# Antibody substitutions against Vibrio soluble cytochrome b562

Our target is soluble cytochrome b562 from Vibrio: MLKKITILLLVMCFSPAWAHDDVQSSMRQIKKAFVDAAHSSSVEEMKGAMGRLDEIVSHLKQEEYQGDRGKTMKEGFQKLAVAIDQVKSELNQGNLQSAKDKLKAIDELRSEYHRKVR

We start from this antibody Fv, numbered sequentially along each chain: VH: QVQLVQSGAEVKKPGSSVKVSCKASGGTFKYYIVSWVRQAPGQGLEWMGGIIVSYGTTNYAQKFQGRVTITADESSAYMELSSLRSEDTAVYYCATGYDFEGDQFFIYWGQGTLVTVSS VL: DIQMTQSPSTLSASVGDRVTITCRASQNINDDLAWYQQKPGKAPNLLIYKADFLKTGVPSRFSGSGSGTEFTLTISSLQPDDLATYYCQQDYSGITFGQGTKVEVK

Backbone model:
Amino acid sequence: MLKKITILLLVMCFSPAWAHDDVQSSMRQIKKAFVDAAHSSSVEEMKGAMGRLDEIVSHLKQEEYQGDRGKTMKEGFQKLAVAIDQVKSELNQGNLQSAKDKLKAIDELRSEYHRKVR
Amino acid sequence: QVQLVQSGAEVKKPGSSVKVSCKASGGTFKYYIVSWVRQAPGQGLEWMGGIIVSYGTTNYAQKFQGRVTITADESSAYMELSSLRSEDTAVYYCATGYDFEGDQFFIYWGQGTLVTVSS
Amino acid sequence: DIQMTQSPSTLSASVGDRVTITCRASQNINDDLAWYQQKPGKAPNLLIYKADFLKTGVPSRFSGSGSGTEFTLTISSLQPDDLATYYCQQDYSGITFGQGTKVEVK
């Protein structure tokens, strides 16, 4: 049975400094950006969605985190940022389908990360 | 963009079976959850069941359990409904979206397949 | 099964009117609700998912709100192109649709 756990859900568990509403808003916007990117019909449209995702993750990556759990969260955001850049690289080359394939790889990174921390 | 093209209309007798196909083009089909939704004349939408293409996992509405079989291959999904009755007369749609966290909202729809069951 | 009840079943409104359609779930479904538009003879079209996310390409006059058991679809200024039947759908547990709301232009 496949668990519906994301890197974003794990981050919520480690970030008590985030108010409930702020954290939920970030999670919802990240989900919207992923869905928009997955269903984009053009390179330009997908670039827009990936830009919004990149902005959210860049902010989360730069926040201060404490403890061993905080170190794990920071590593997760750094890996996600690299994966986002790989998708953007495909888009800069005009490769819409390859960008979508790499977007799915982010979902697989999430699944592997979940196994690592359970 | 994903396009879903369904097989043509069918006229069937009560007690027989029908198999409707749904061919996907564009996108990567293996990333999708494919559902079948029907609509009887003048009626609303009714979900019949679906398949997670990458895992082959199926889920059926209780009303159709035992009569419906949903399958998929690398580019198509299929719905077979057995023991047909006159109330199974409907337009049958395939509908799909990208499998992200198991969400099931239907971004792409086939054109529909009319199945008429009459003696 | 989770029952989805829409109201009204039919509404008639003038171009430019604000239109509100409600959908009630028989139990909590969090924000796992989508809205569809269906024109006669056509397949449904997704408008809104996760209660309030507007699908890219859908006109901004459409908006969704709600969580838990009560949800609304709003058309801020009805256009002739909005003549259609509207359905809500949950995916919290299984899949069920509301019975539909037919929108007619006066």
């Amino acid at each position: 049975m496949l668990k519906k756990i994301t890197i974003l859900l794990l981050v919520m568990c480690f970030s008590p400094a985030w108010a409930h509403d702020d954290v939920q808003s970030s999670m919802r916007q990240i989900k919207k950006a992923f869905v928009d990117a997955a269903h984009s019909s053009s390179v330009e449209e997908m670039k827009g969605a990936m830009g919004r995702l990149d902005e959210i993750v860049s902010h989360l990556k730069q926040e201060e985190y404490q403890g061993d759990r905080g170190k794990t969260m920071k590593e997760g955001f750094q890996k996600l940022a690299v994966a986002i850049d790989q998708v953007k690289s495909e888009l800069n080359q005009g490769n819409l389908q390859s960008a979508k394939d790499k977007l799915k790889a982010i979902d697989e990174l999430r699944s592997e990360y979940h196994r690592k921390v359970r | 963009q994903v396009q879903l093209v369904q097989s043509g209309a069918e006229v069937k007798k009560p007690g027989s079976s029908v198999k409707v196909s749904c061919k996907a083009s564009g996108g990567t089909f293996k990333y999708y959850i494919v559902s079948w939704v029907r609509q009887a004349p003048g009626q609303g939408l009714e979900w019949m069941g679906g398949i997670i293409v990458s895992y082959g996992t199926t889920n059926y509405a209780q009303k159709f359990q035992g009569r419906v079989t949903i399958t998929a291959d690398e580019s198509s999904a299929y719905m077979e409904l057995s023991s047909l009755r006159s109330e199974d007369t409907a337009v049958y749609y395939c509908a799909t979206g990208y499998d992200f966290e198991g969400d099931q909202f239907f971004i792409y729809w086939g054109q529909g397949t009319l199945v008429t069951v009459s003696s | 099964d989770i029952q989805m009840t829409q109201s009204p079943s039919t509404l008639s409104a003038s171009v430019g009117d604000r239109v509100t359609i409600t959908c009630r779930a028989s139990q909590n479904i969090n924000d796992d609700l989508a809205w569809y538009q269906q024109k006669p003879g056509k397949a449904p079209n997704l408008l809104i998912y996760k209660a309030d996310f507007l699908k890219t390409g859908v006109p901004s006059r459409f908006s969704g709100s709600g969580s838990g058991t009560e949800f609304t679809l709003t058309i801020s200024s009805l256009q002739p192109d909005d003549l259609a039947t509207y359905y809500c759908q949950q995916d919290y547990s299984g899949i069920t649709f509301g019975q539909g709301t037919k929108v007619e232009v006066k």

Every structure and outcome here is a computed prediction, judged at the binding interface rather than measured.

## 1. Heavy-chain F100G and E101Q

We begin with heavy-chain F100G and E101Q together, and predicted binding is greatly reduced. In the starting design, these CDR-H3 neighbours share the target's K31: F100 packs against it and against target F34, while E101 forms a salt bridge with it.

Glycine removes the ring, glutamine removes the charge, and the mutant cannot be placed reliably on the target. Either loss could matter, and so could the flexibility that glycine brings to a loop. The starting design remains our incumbent, the best so far.

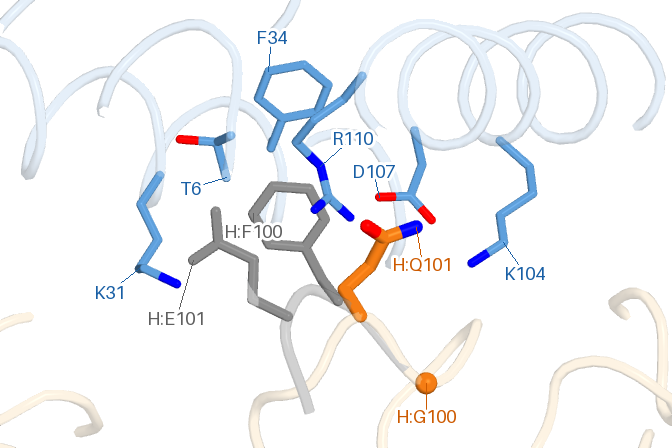
Heavy-chain F100G and E101Q are laid onto the earlier pose near target K31, F34 and R110, with old side chains gray, new ones orange and target residues blue. Here and below, any dashes link polar atoms that lie close in one sampled model; the text goes by what most predictions agree on, which may be fewer bonds.

## 2. Heavy-chain Y55S and light-chain D52Y

Next we pair heavy-chain Y55S with light-chain D52Y, which reduces predicted binding. Heavy-chain Y55, in CDR-H2, has no consistent contact with the target. Light-chain D52, in CDR-L2, makes a salt bridge with target R28 that a neutral tyrosine cannot reproduce.

That makes the lost charge the more obvious suspect. But the mutant's pose is uncertain and the substitutions come together, so we cannot assign the blame. We keep neither.

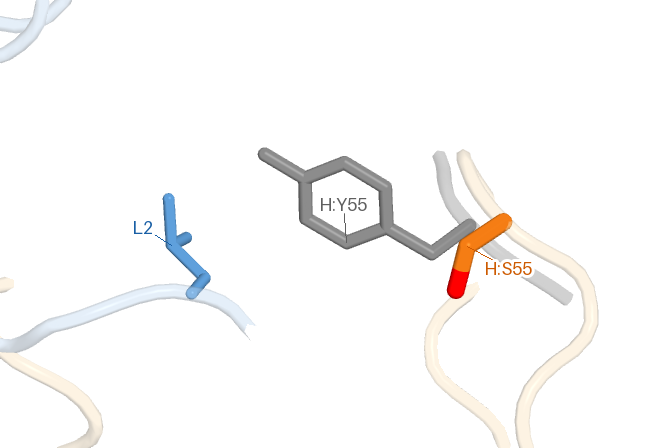
Heavy-chain Y55S is overlaid on the earlier pose, with target residue L2 drawn.

## 3. Heavy-chain E101Y

With heavy-chain E101Y alone, predicted binding is sharply reduced. Glutamate offers the target's K31 a negative partner, whereas tyrosine offers a bulky, uncharged ring, and no dependable pose emerges. Because heavy-chain F100 is untouched this time, we learn that position 101 matters in its own right, plausibly through its charge. The incumbent stands.

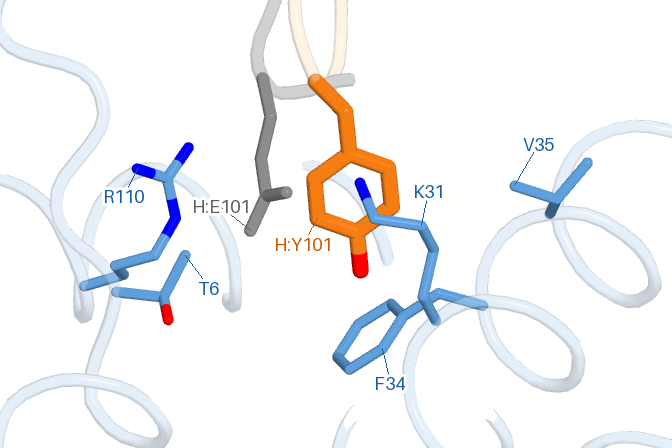
Heavy-chain E101Y is superimposed on the earlier pose beside target K31, F34 and R110.

## 4. Light-chain F53E

Now take light-chain F53E: predicted binding is greatly reduced. This CDR-L2 phenylalanine lies against target R28 and K32, so you might expect an acid to be welcome.

Remember, though, that arginine and lysine have long hydrocarbon stems on which a ring can rest. Glutamate gives up that flat surface and adds a negative charge right beside light-chain D52. The mutant has no trustworthy pose, so this explanation is an inference. We keep the phenylalanine.

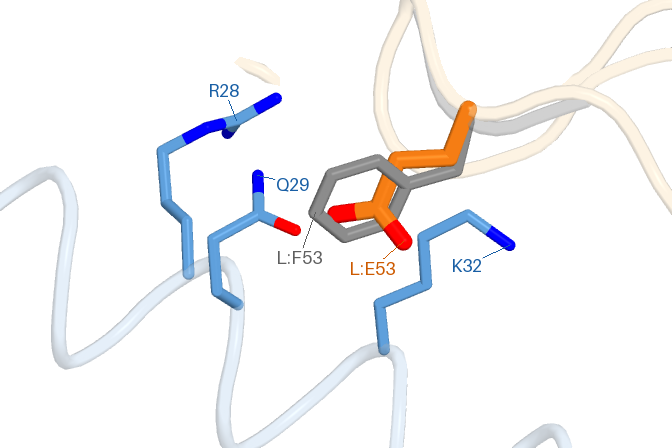
Light-chain F53E is shown on the earlier pose with target R28, Q29 and K32.

## 5. Light-chain Y49G

Light-chain Y49G leaves predicted binding much reduced. Y49 is a framework residue just before CDR-L2, yet it packs directly against the target's V35. Glycine has no side chain to cover that hydrophobic spot, and it may also loosen the adjoining loop. The prediction cannot settle on a complex, and the tyrosine stays.

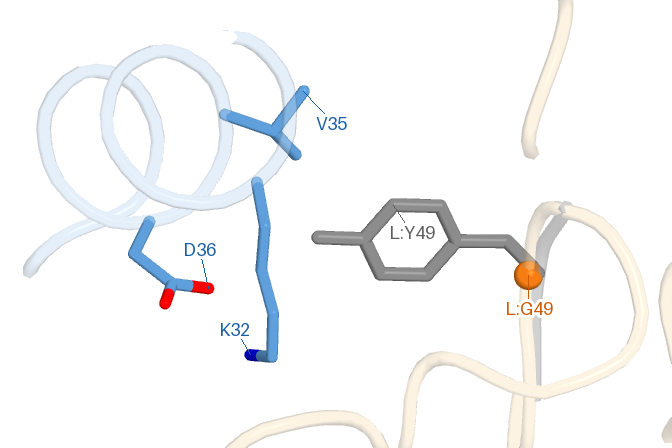
Light-chain Y49G is laid onto the earlier pose next to target K32, V35 and D36.

## 6. Heavy-chain F100Y

Here we add a single hydroxyl, heavy-chain F100Y, and predicted binding is reduced by a wide margin. The original ring nestles against target K31 and F34, while the tyrosine mutant has no reliable placement.

Perhaps the site fits phenylalanine closely, leaving no room or hydrogen-bond partner for a polar tip. A substitution that looks conservative need not be so at an interface. We stay with the incumbent.

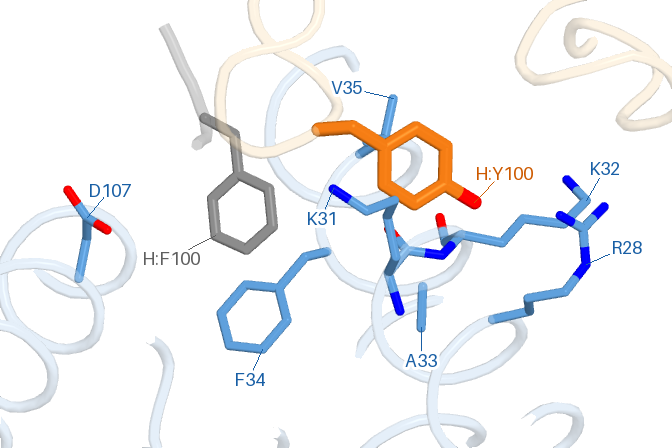
Heavy-chain F100Y is overlaid on the earlier pose among target residues including K31, F34, V35 and D107.

## 7. Heavy-chain E101W

For heavy-chain E101W, predicted binding is reduced. Tryptophan, like tyrosine, cannot form the salt bridge to target K31, and again the pose is uncertain. The setback is smaller than with tyrosine, so bulk alone is an unlikely explanation. What the two share is the missing acid, and we retain the glutamate.

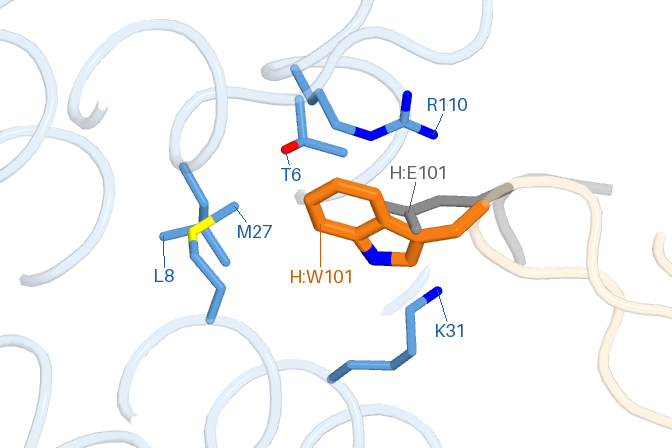
Heavy-chain E101W is superimposed on the earlier pose near target M27, K31 and R110.

## 8. Heavy-chain Y55K

We return to CDR-H2 with heavy-chain Y55K, and predicted binding is improved. Neither the tyrosine nor the lysine touches the target consistently, so direct contacts do not explain the gain.

The antibody does shift its position on the target, which suggests an indirect effect. This mutant becomes the incumbent, and we carry K55 forward.

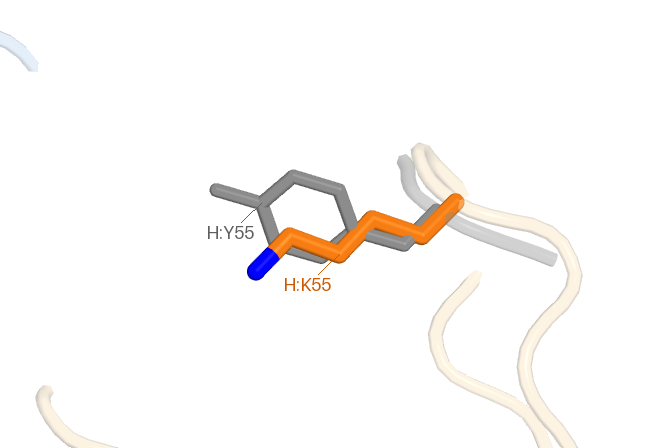
Heavy-chain Y55K is shown with the old binder laid onto the new pose, and no target residue is near enough to be drawn.

## 9. Heavy-chain Y31L

On this new background, heavy-chain Y31L reduces predicted binding. The CDR-H1 tyrosine hydrogen-bonds to target D101 and packs against both D101 and K104. Leucine keeps only the K104 contact, and heavy-chain Y98 loses its own packing against that lysine.

A purely hydrocarbon side chain has no hydrogen bond to offer an aspartate, which probably accounts for some of the loss. The incumbent holds.

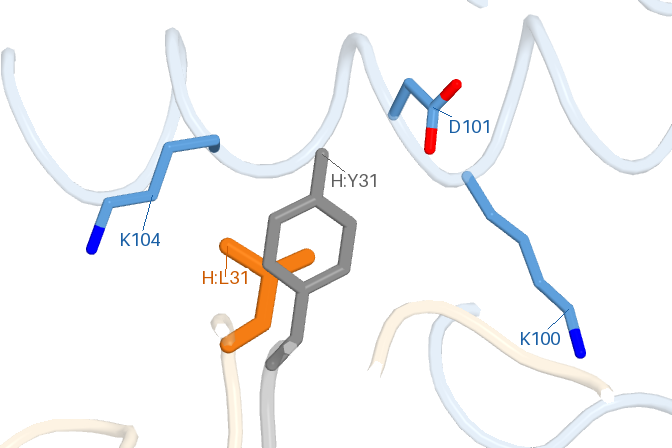
Heavy-chain Y31L appears with target K100, D101 and K104.

## 10. Heavy-chain F100M and light-chain F53D

When we combine heavy-chain F100M with light-chain F53D, predicted binding is greatly reduced. In the incumbent, heavy-chain F100 reaches target D107 and R110 as well as K31 and F34, and light-chain F53 still rests on target R28 and K32.

Methionine is hydrophobic but flexible, aspartate is short and charged, and the mutant finds no convincing pose. The result fits the sensitivity we have seen at both positions, although it cannot separate them. Both rings stay.

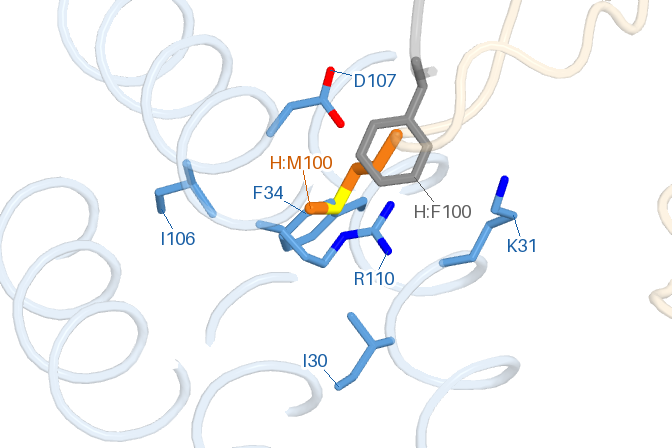
Heavy-chain F100M is laid onto the earlier pose near target K31, F34, D107 and R110.

## 11. Heavy-chain Y98Q

Heavy-chain Y98Q brings a large reduction in predicted binding. Consider what this CDR-H3 tyrosine does: it packs against target A38, H39 and K104, its backbone hydrogen-bonds to H39, and its side chain bonds to the backbone of K104.

Glutamine can form hydrogen bonds too, but it lacks the reach and rigid surface that apparently tie these sites together. The mutant's placement is unreliable, and we keep Y98.

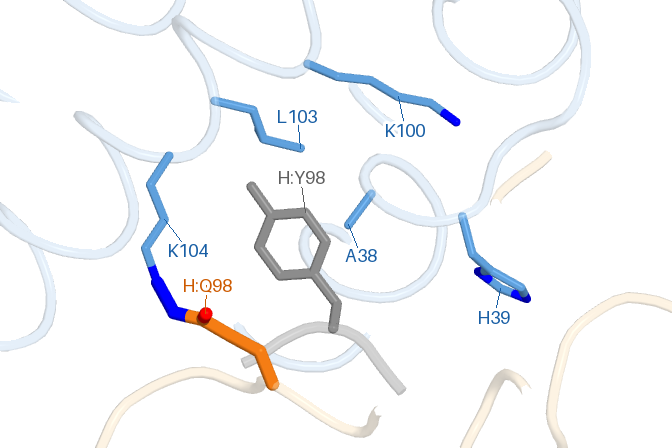
Heavy-chain Y98Q is shown among target A38, H39, K100, L103 and K104.

## 12. Heavy-chain E101F

With heavy-chain E101F, predicted binding is reduced. The incumbent's glutamate forms salt bridges with target K31 and R110, despite sitting near the like-charged D107. Phenylalanine does find a place, packing against target K31, F34 and R110, but the salt bridges are gone.

The pose also shifts: heavy-chain F100 loses its packing on target K31, and light-chain T56 loses its hydrogen bond to target D36. Added packing seems a poor exchange for charge pairing here, so E101 remains.

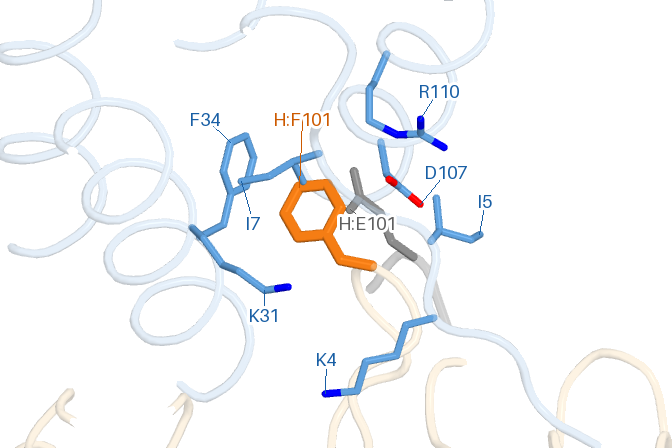
Heavy-chain E101F is shown with target K31, F34, D107 and R110.

## 13. Heavy-chain G97N and I107V

Now we make heavy-chain G97N and I107V together, and predicted binding is improved. They sit at opposite ends of CDR-H3, both near the target's H39. Asparagine only grazes that histidine, as glycine did, and valine packs against it, as isoleucine did.

The contacts therefore give us no clear explanation. Restricting the backbone at 97 or trimming a carbon at 107 might help the loop settle, but we cannot credit either alone. Both enter the incumbent.

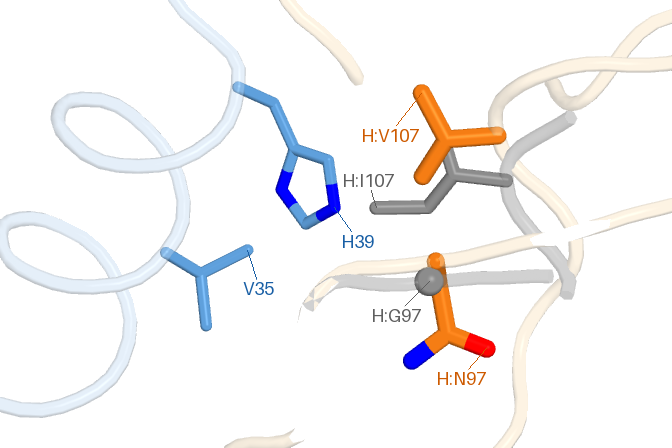
Heavy-chain G97N and I107V are shown beside target V35 and H39.

## 14. Heavy-chain Y31H

Heavy-chain Y31H gives improved predicted binding. Histidine preserves the tyrosine's hydrogen bond to target D101 and its packing on K104, and it also packs against D101, which tyrosine no longer does in the incumbent. Elsewhere, heavy-chain D99 gains a salt bridge to target K104, while light-chain L54 loses a backbone hydrogen bond to target K32.

Compare this with leucine. The position seems to favor a ring that can donate a hydrogen bond, and the smaller ring may let K104 sit better against heavy-chain D99. We keep H31.

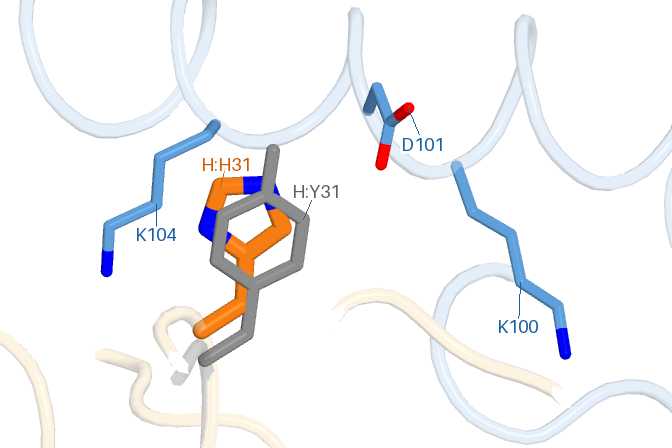
Heavy-chain Y31H appears with target K100, D101 and K104.

## The resulting design and its lessons

Our best design carries heavy-chain Y31H, Y55K, G97N and I107V, with the light chain unchanged. Its predicted binding is greatly improved over the start, and its interface is modelled with confidence.

Here is its sequence: VH: QVQLVQSGAEVKKPGSSVKVSCKASGGTFKHYIVSWVRQAPGQGLEWMGGIIVSKGTTNYAQKFQGRVTITADESSAYMELSSLRSEDTAVYYCATNYDFEGDQFFVYWGQGTLVTVSS VL: DIQMTQSPSTLSASVGDRVTITCRASQNINDDLAWYQQKPGKAPNLLIYKADFLKTGVPSRFSGSGSGTEFTLTISSLQPDDLATYYCQQDYSGITFGQGTKVEVK

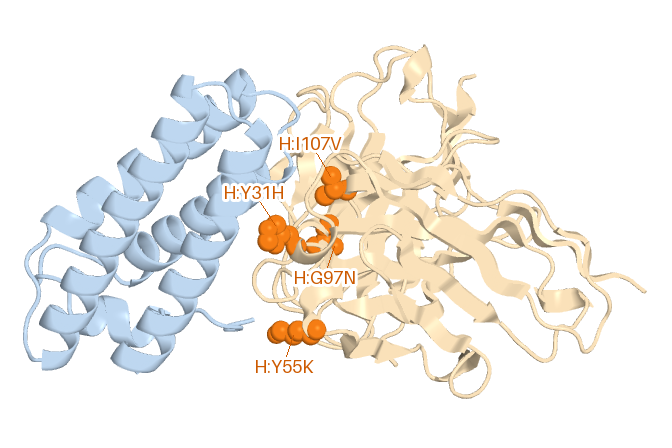
The whole final complex shows the target in pale blue, the binder in pale orange and the side chains that differ from the start as orange spheres.

So what does this target want? The predictions favor aromatic rings laid against its helices: heavy-chain Y98 across A38 and H39, heavy-chain F100 against K31 and F34, light-chain Y49 on V35, and light-chain F53 along R28 and K32.

Around these rings, they favor acids paired with the target's basic residues, most clearly heavy-chain E101 with K31 and R110. Heavy-chain D99 and D103 pair with target K104 and K31, respectively, and light-chain D31 and D52 with target R28, though none of these is tested alone. Facing target D101, heavy-chain position 31 does best with histidine, a compact ring that can hydrogen-bond. Heavy-chain K55, and N97 with V107, are favored for reasons the contacts leave open.

The predictions argue against trading heavy-chain E101 for an aromatic, adding a hydroxyl to heavy-chain F100, losing the hydrogen bond at heavy-chain 31, or stripping the rings from heavy-chain 98 and light-chain 49. They also warn against replacing light-chain F53 with an acid just because its neighbours on the target are positive.